# Substitutions in a minibinder designed against an integron gene cassette protein

The starting design was a helical minibinder of 89 residues, modelled against an integron gene cassette protein from Pseudomonadota. Every structure and every effect on binding described here was computed rather than measured.

Target sequence: MEAEDFYKETSIKITLGHLLLAWEVLSDKFSDLQSHDSLSEEERRAIWGLADLLENSLAENGVTEKPQAEWAALISKAKEYMKTVPVDFLE

Starting design: MSKTERSEEKIAEILEESAEYIEAVEENIESYTAEEVKEKGTELHNRMKSILAEDEELNYTVVIRLIRNLVKKFQLLIEKIKRYERENQ

The binder lay with its third helix along a largely helical, acidic face of the target. The beginning of that helix met target W23 and W71, its middle faced target D52 and E55, and its later turns covered target L33 and W48. The preceding loop ran beside target K66 to Q68, while the second helix reached target D28 and D37. Each mutant was made from, and compared with, the current lead, meaning the best design up to that point.

## V71Q

Binder V71, in the third helix, rested against target S31, D32 and L33. Taken alone, the V71Q mutant was predicted to bind less tightly than the starting design and was set aside. The glutamine hydrogen-bonded to the backbone of target S31 and touched W48, but binder I64 and R68 lost their packing against target S27. The longer, polar side chain probably disturbed the seating of the helix.

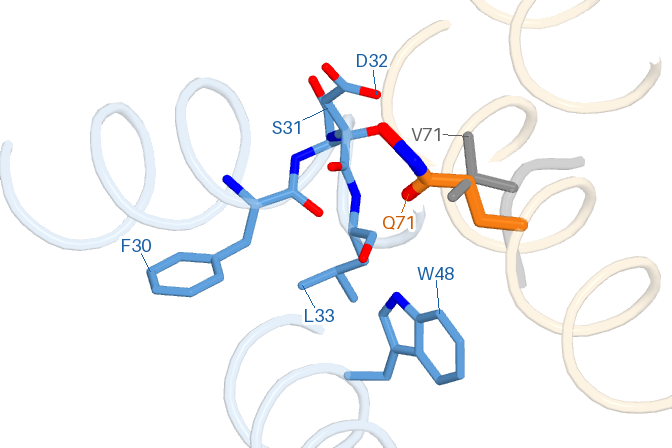
V71Q beside target S31, D32, L33 and W48, with the old side chain in gray, the new one in orange and target residues in blue. In every panel, a dashed line is a polar contact in that particular model; the discussion ignores those that don't recur across predictions.

## E57A and E79V

Binder E57, in the loop, only grazed target P67, whereas E79, in the third helix, formed salt bridges with target R44 and R45 beside the like-charged E41. When E57A and E79V were introduced together, predicted binding declined sharply, and no reliable pose emerged. Loss of the arginine pairings seemed the likelier cause, although neither substitution was tested alone.

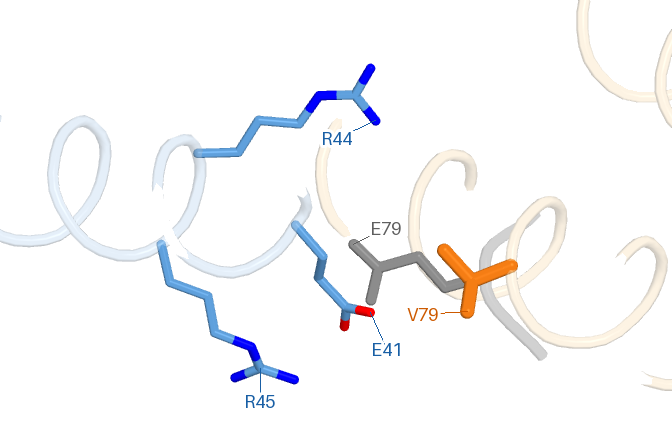
E79V with target E41, R44 and R45.

## Y60W

At the start of the third helix, binder Y60 lay against target W23, E24, Q68 and W71, hydrogen-bonding to E24 and, backbone to backbone, to K66. Introduced into this binder, Y60W was a setback for predicted binding. Tryptophan kept those hydrogen bonds and reached target D28 but no longer packed against W23 or E24, suggesting that the larger ring fitted the site less well.

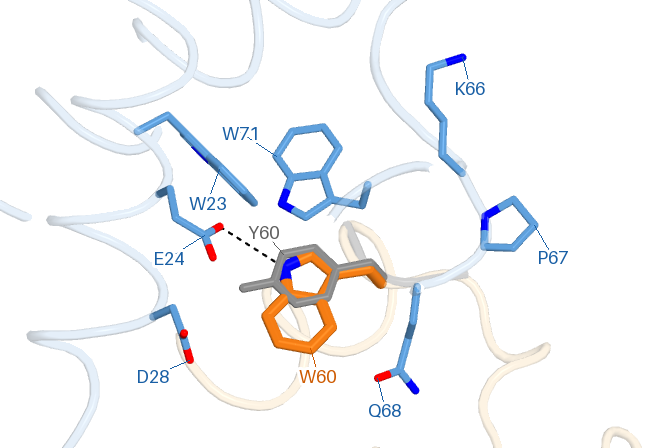
Y60W among target W23, E24, D28, Q68 and W71.

## L52K

Binder L52, late in the second helix, leaned on target Q68 and bonded to it through the backbone. Carrying L52K, the binder was predicted to bind better than the starting design, and this mutant became the current lead. Lysine preserved those interactions and added a hydrogen bond to target Q68. Its hydrocarbon stem plausibly stood in for leucine, while its amino group suited the polar, acidic surroundings.

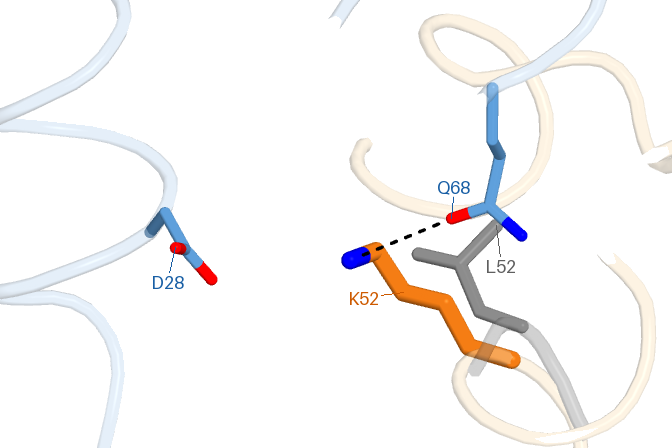
L52K with target D28 and Q68.

## I64A

Binder I64, in the third helix, packed against target W23 and S27. On its own, I64A was expected to give weaker binding than the current lead. Alanine still touched target W23 but fell short of S27, so the bulk of isoleucine probably filled space that a methyl group could not.

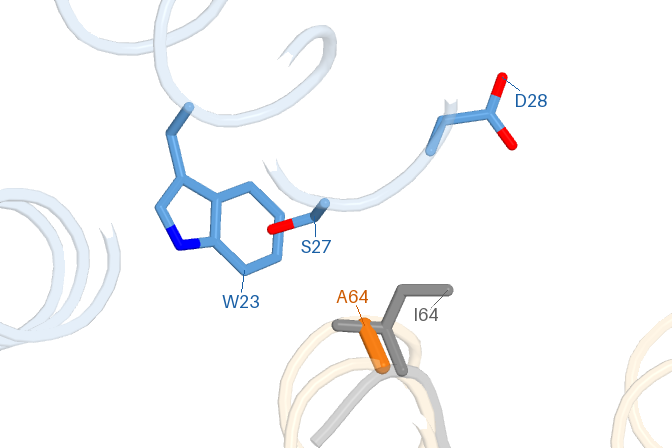
I64A near target W23, S27 and D28.

## E56I

Binder E56, in the loop, made main-chain hydrogen bonds with target Q68 and A69. When E56I was introduced into the current lead, computed binding declined. Those bonds persisted, and the local contacts did not explain the result. Farther away, binder Q75 lost a hydrogen bond to target L33, and binder E79 stopped packing against target R44.

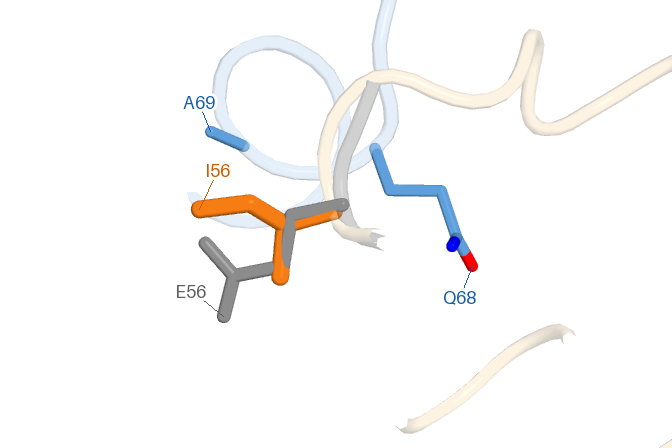
E56I alongside target Q68 and A69.

## Y60E

In the current lead, binder Y60 nestled against target W23, Q68 and W71 and hydrogen-bonded to E24. Introduced here, Y60E was a large setback for predicted binding. The mutant could not be placed on the target with confidence. Glutamate removed the aromatic ring and would have brought a negative charge near target E24 and D28, and both changes probably contributed.

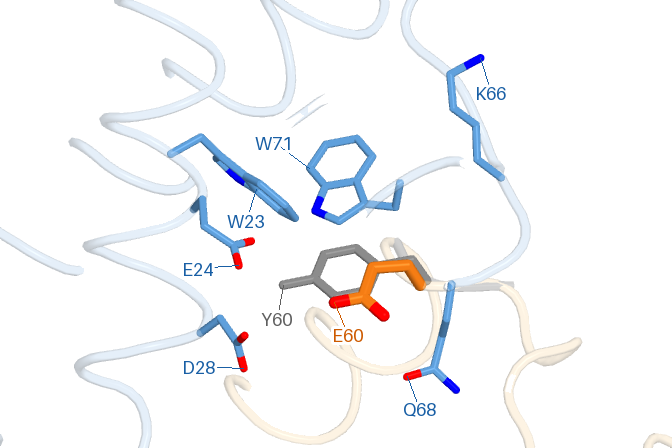
Y60E with target W23, E24, D28, Q68 and W71.

## L58P

Binder L58, in the loop, shared a backbone hydrogen bond with target Q68. Carrying L58P, the binder was modelled to bind worse than the current lead. Proline merely brushed target K66 and P67, and the backbone bonds from binder positions 56 and 58 to target Q68 disappeared. With no amide hydrogen and a restricted backbone, proline probably prevented the loop from pairing closely with the target.

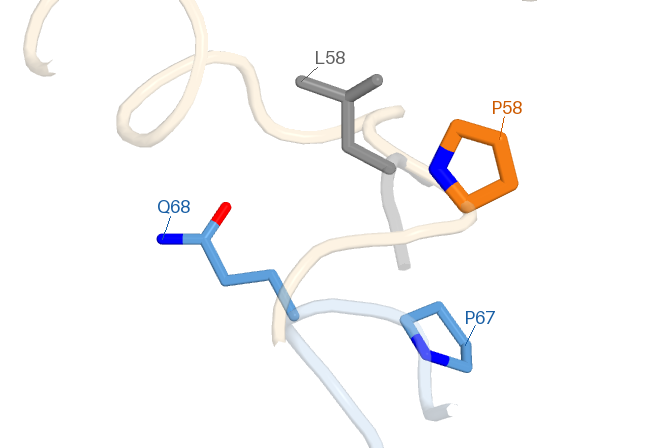
L58P next to target P67 and Q68.

## K72P

Binder K72, midway along the third helix, lay against target W48. Taken alone, the K72P mutant was predicted to bind far less tightly than the current lead. No dependable model of the complex was obtained. Proline interrupts helical hydrogen bonding, so it likely distorted the main binding helix as well as removing the long side chain that covered the tryptophan.

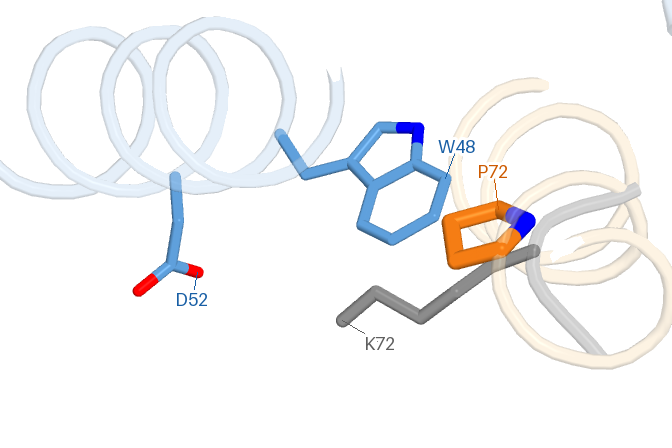
K72P with target W48 and D52.

## Q75M

Binder Q75, in the third helix, sat among target L33, H36, R44 and W48 and hydrogen-bonded to the L33 backbone. When Q75M was introduced, predicted binding improved, and the substitution joined L52K in the current lead. Methionine gave up the hydrogen bond, kept the same neighbours and also reached target D37. A flexible, nonpolar chain apparently suited this leucine- and tryptophan-lined site better than an amide.

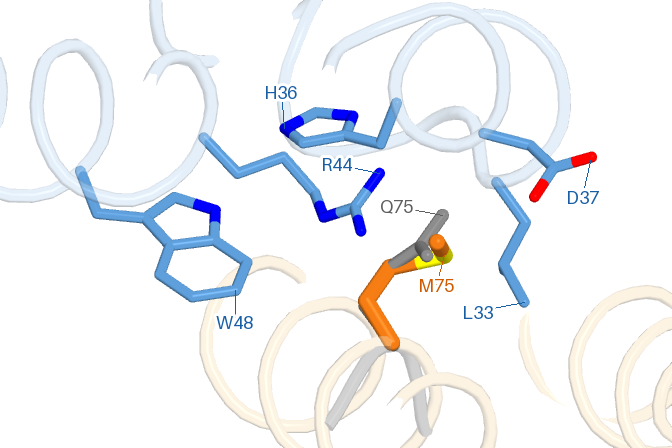
Q75M among target L33, H36, D37, R44 and W48.

## G41N

Binder G41, in the second helix, made only glancing contact with target L33. In this binder, G41N was a major setback for computed binding. The asparagine and binder I78 now packed against target L33, but binder I64 lost target S27 and binder V71 lost target S31. Adding a polar side chain in a tight space may have shifted the third helix from its seat.

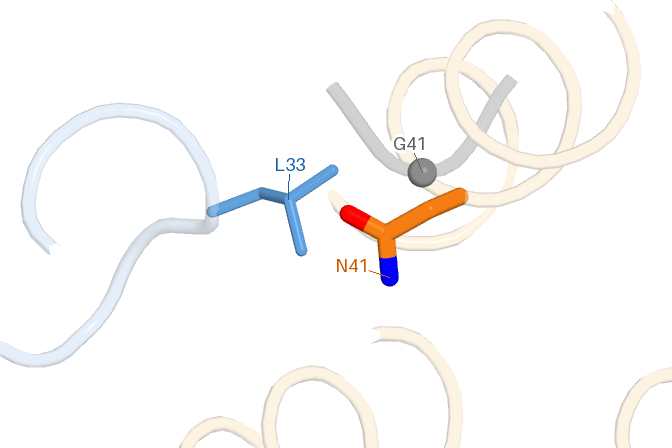
G41N beside target L33.

## R68Y

Binder R68, in the third helix, formed salt bridges with target D52 and E55 and touched S27 and F30. Carrying R68Y, the binder was predicted to bind far worse than the current lead. Its position on the target became uncertain. A rigid, neutral ring could not reproduce the charge pairing of arginine, which was the probable cause.

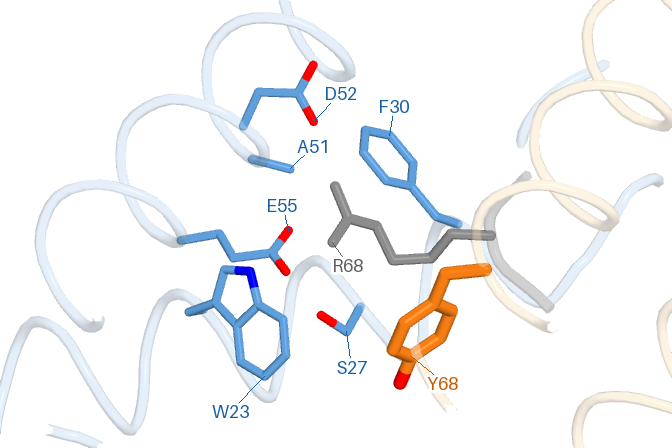
R68Y laid onto the earlier design's pose, with target S27, F30, D52 and E55.

## Y60M and F74S

Binder Y60 occupied the site formed by target W23, E24, Q68 and W71, while binder F74, farther along the same helix, covered target L33. Taken together, Y60M and F74S were expected to give much weaker binding than the current lead, and no trustworthy pose resulted. Each removed an aromatic contact. The earlier mutants at position 60 made the loss of tyrosine a plausible contributor, but the share due to F74S remained unknown.

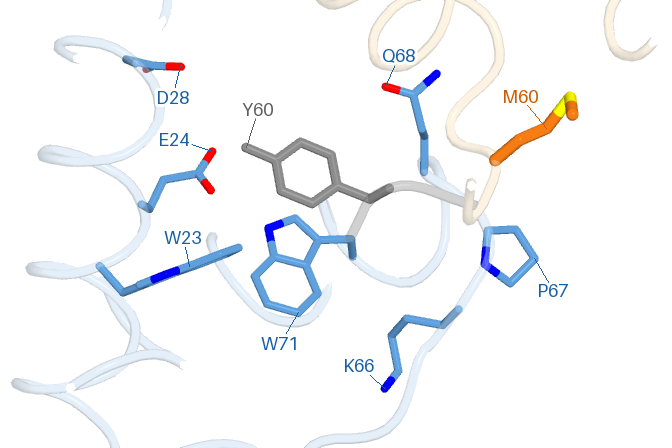
Y60M superimposed on the earlier design's pose, with target W23, E24, Q68 and W71.

## T61S

Binder T61, early in the third helix, touched target W23 and W71. When T61S was introduced into the current lead, modelled binding declined steeply. Serine instead contacted target T64 and hydrogen-bonded to its backbone, leaving the tryptophans. Although only a methyl group had been removed, it appeared to provide important nonpolar contact with these rings.

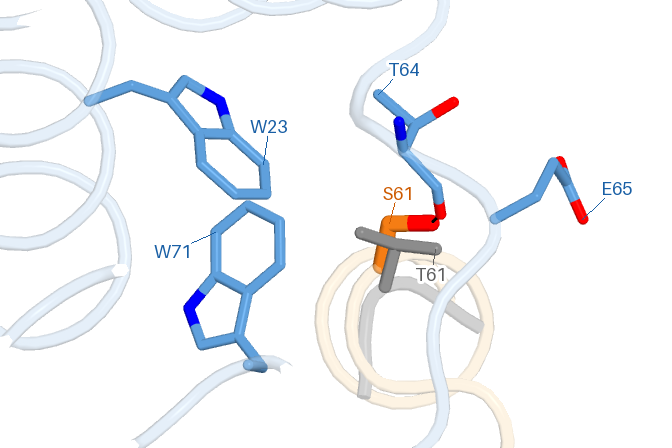
T61S near target W23, T64, E65 and W71.

## T61M and K72R

Binder T61 rested on target W23 and W71, and binder K72 on target W48. Introduced together, T61M and K72R were an improvement for predicted binding, and both entered the current lead. Methionine retained the tryptophan contacts and reached target E55. Arginine stayed on target W48, hydrogen-bonded to its backbone and formed a salt bridge with D52. Elsewhere, binder K52 and Y60 gained polar contacts with target D28, as did binder H45 with target S31. Fuller nonpolar packing and better charge pairing were both plausible reasons, but neither substitution could be credited separately.

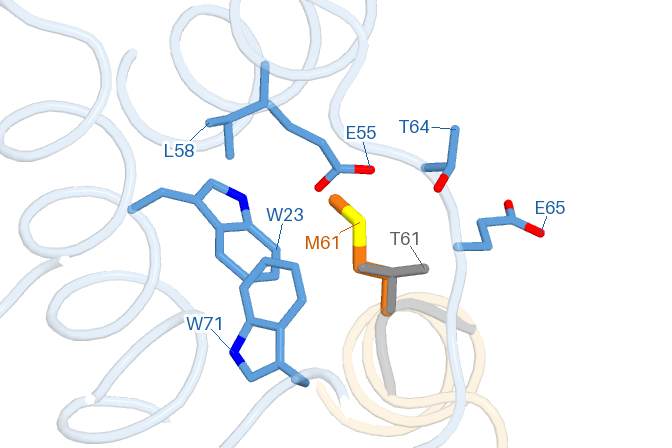
T61M with target W23, E55, E65 and W71.

## E57N and R68H

Binder E57 skimmed target P67, while binder R68 paired with target D52 and E55. Carrying E57N and R68H, the binder was predicted to bind worse than the current lead. The asparagine remained peripheral. Histidine packed against target S27 and S31 and bonded to the S27 backbone, but the salt bridges were gone, as was that between binder K49 and target D28. As with R68Y, losing a long, positive side chain was the likely reason, although an effect of E57N could not be excluded.

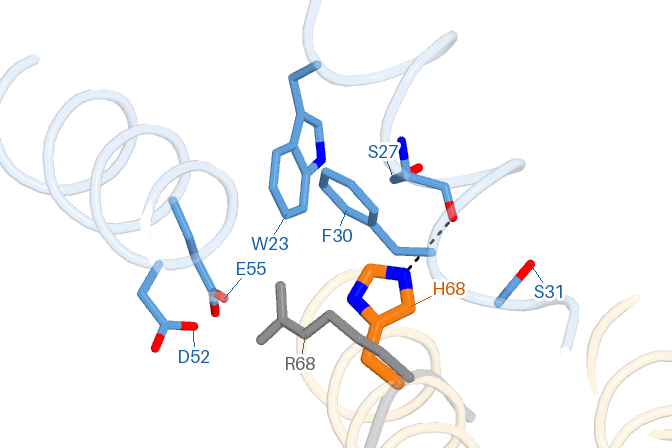
R68H with target S27, S31, D52 and E55.

## K38L

Binder K38, in the second helix, lay against target L33 and D37 and formed a salt bridge with the latter. Taken alone, the K38L mutant was predicted to bind more tightly than the current lead, and it was retained. Leucine packed against the same residues without the salt bridge. An exposed ion pair often contributes little, so nonpolar contact with target L33 may have been worth more.

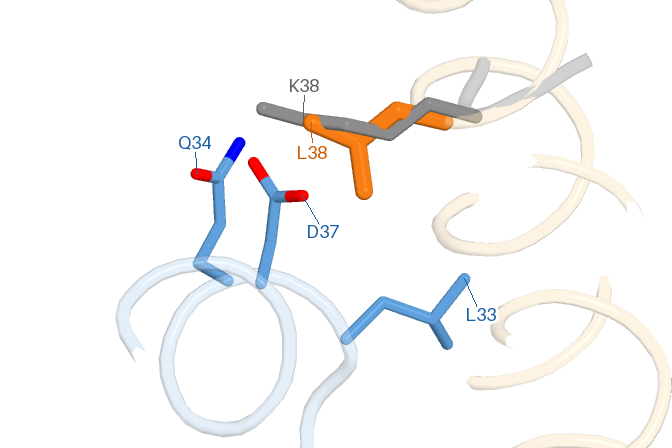
K38L beside target L33, Q34 and D37.

## The design carrying K38L, L52K, T61M, K72R and Q75M

The best design overall combined these five substitutions. It was predicted to bind far better than the starting design, and its interface was modelled with confidence.

Final design: MSKTERSEEKIAEILEESAEYIEAVEENIESYTAEEVLEKGTELHNRMKSIKAEDEELNYMVVIRLIRNLVRKFMLLIEKIKRYERENQ

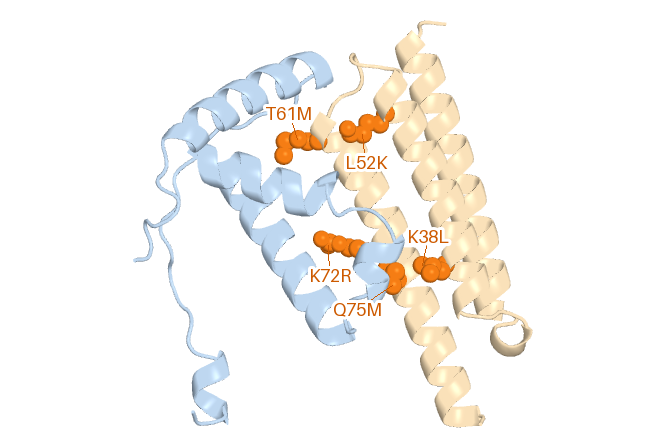
The whole final complex, with the target in pale blue, the binder in pale orange and the side chains that differ from the start as orange spheres.

The predictions favored an unbroken third helix that matched the target's alternating nonpolar and charged patches. Around target W23 and W71, they preferred tyrosine at binder position 60 and side chains with nonpolar bulk at 61 and 64, here methionine and isoleucine. Opposite target D52 and E55, they favored arginine at 68 and, in combination with M61, at 72. Around target L33 and W48, they preferred the nonpolar binder residues L38, V71 and M75. Binder K52 and the loop backbone engaged target Q68, and an acidic residue at binder position 79 probably helped by pairing with target R44 and R45.

The predictions disfavored proline at binder positions 58 and 72, smaller side chains at 61 and 64, glutamate or tryptophan at 60, a ring in place of arginine at 68, and isoleucine at 56. They also argued against larger, polar side chains at 41 and 71, where new local contacts came with lost packing elsewhere along the interface.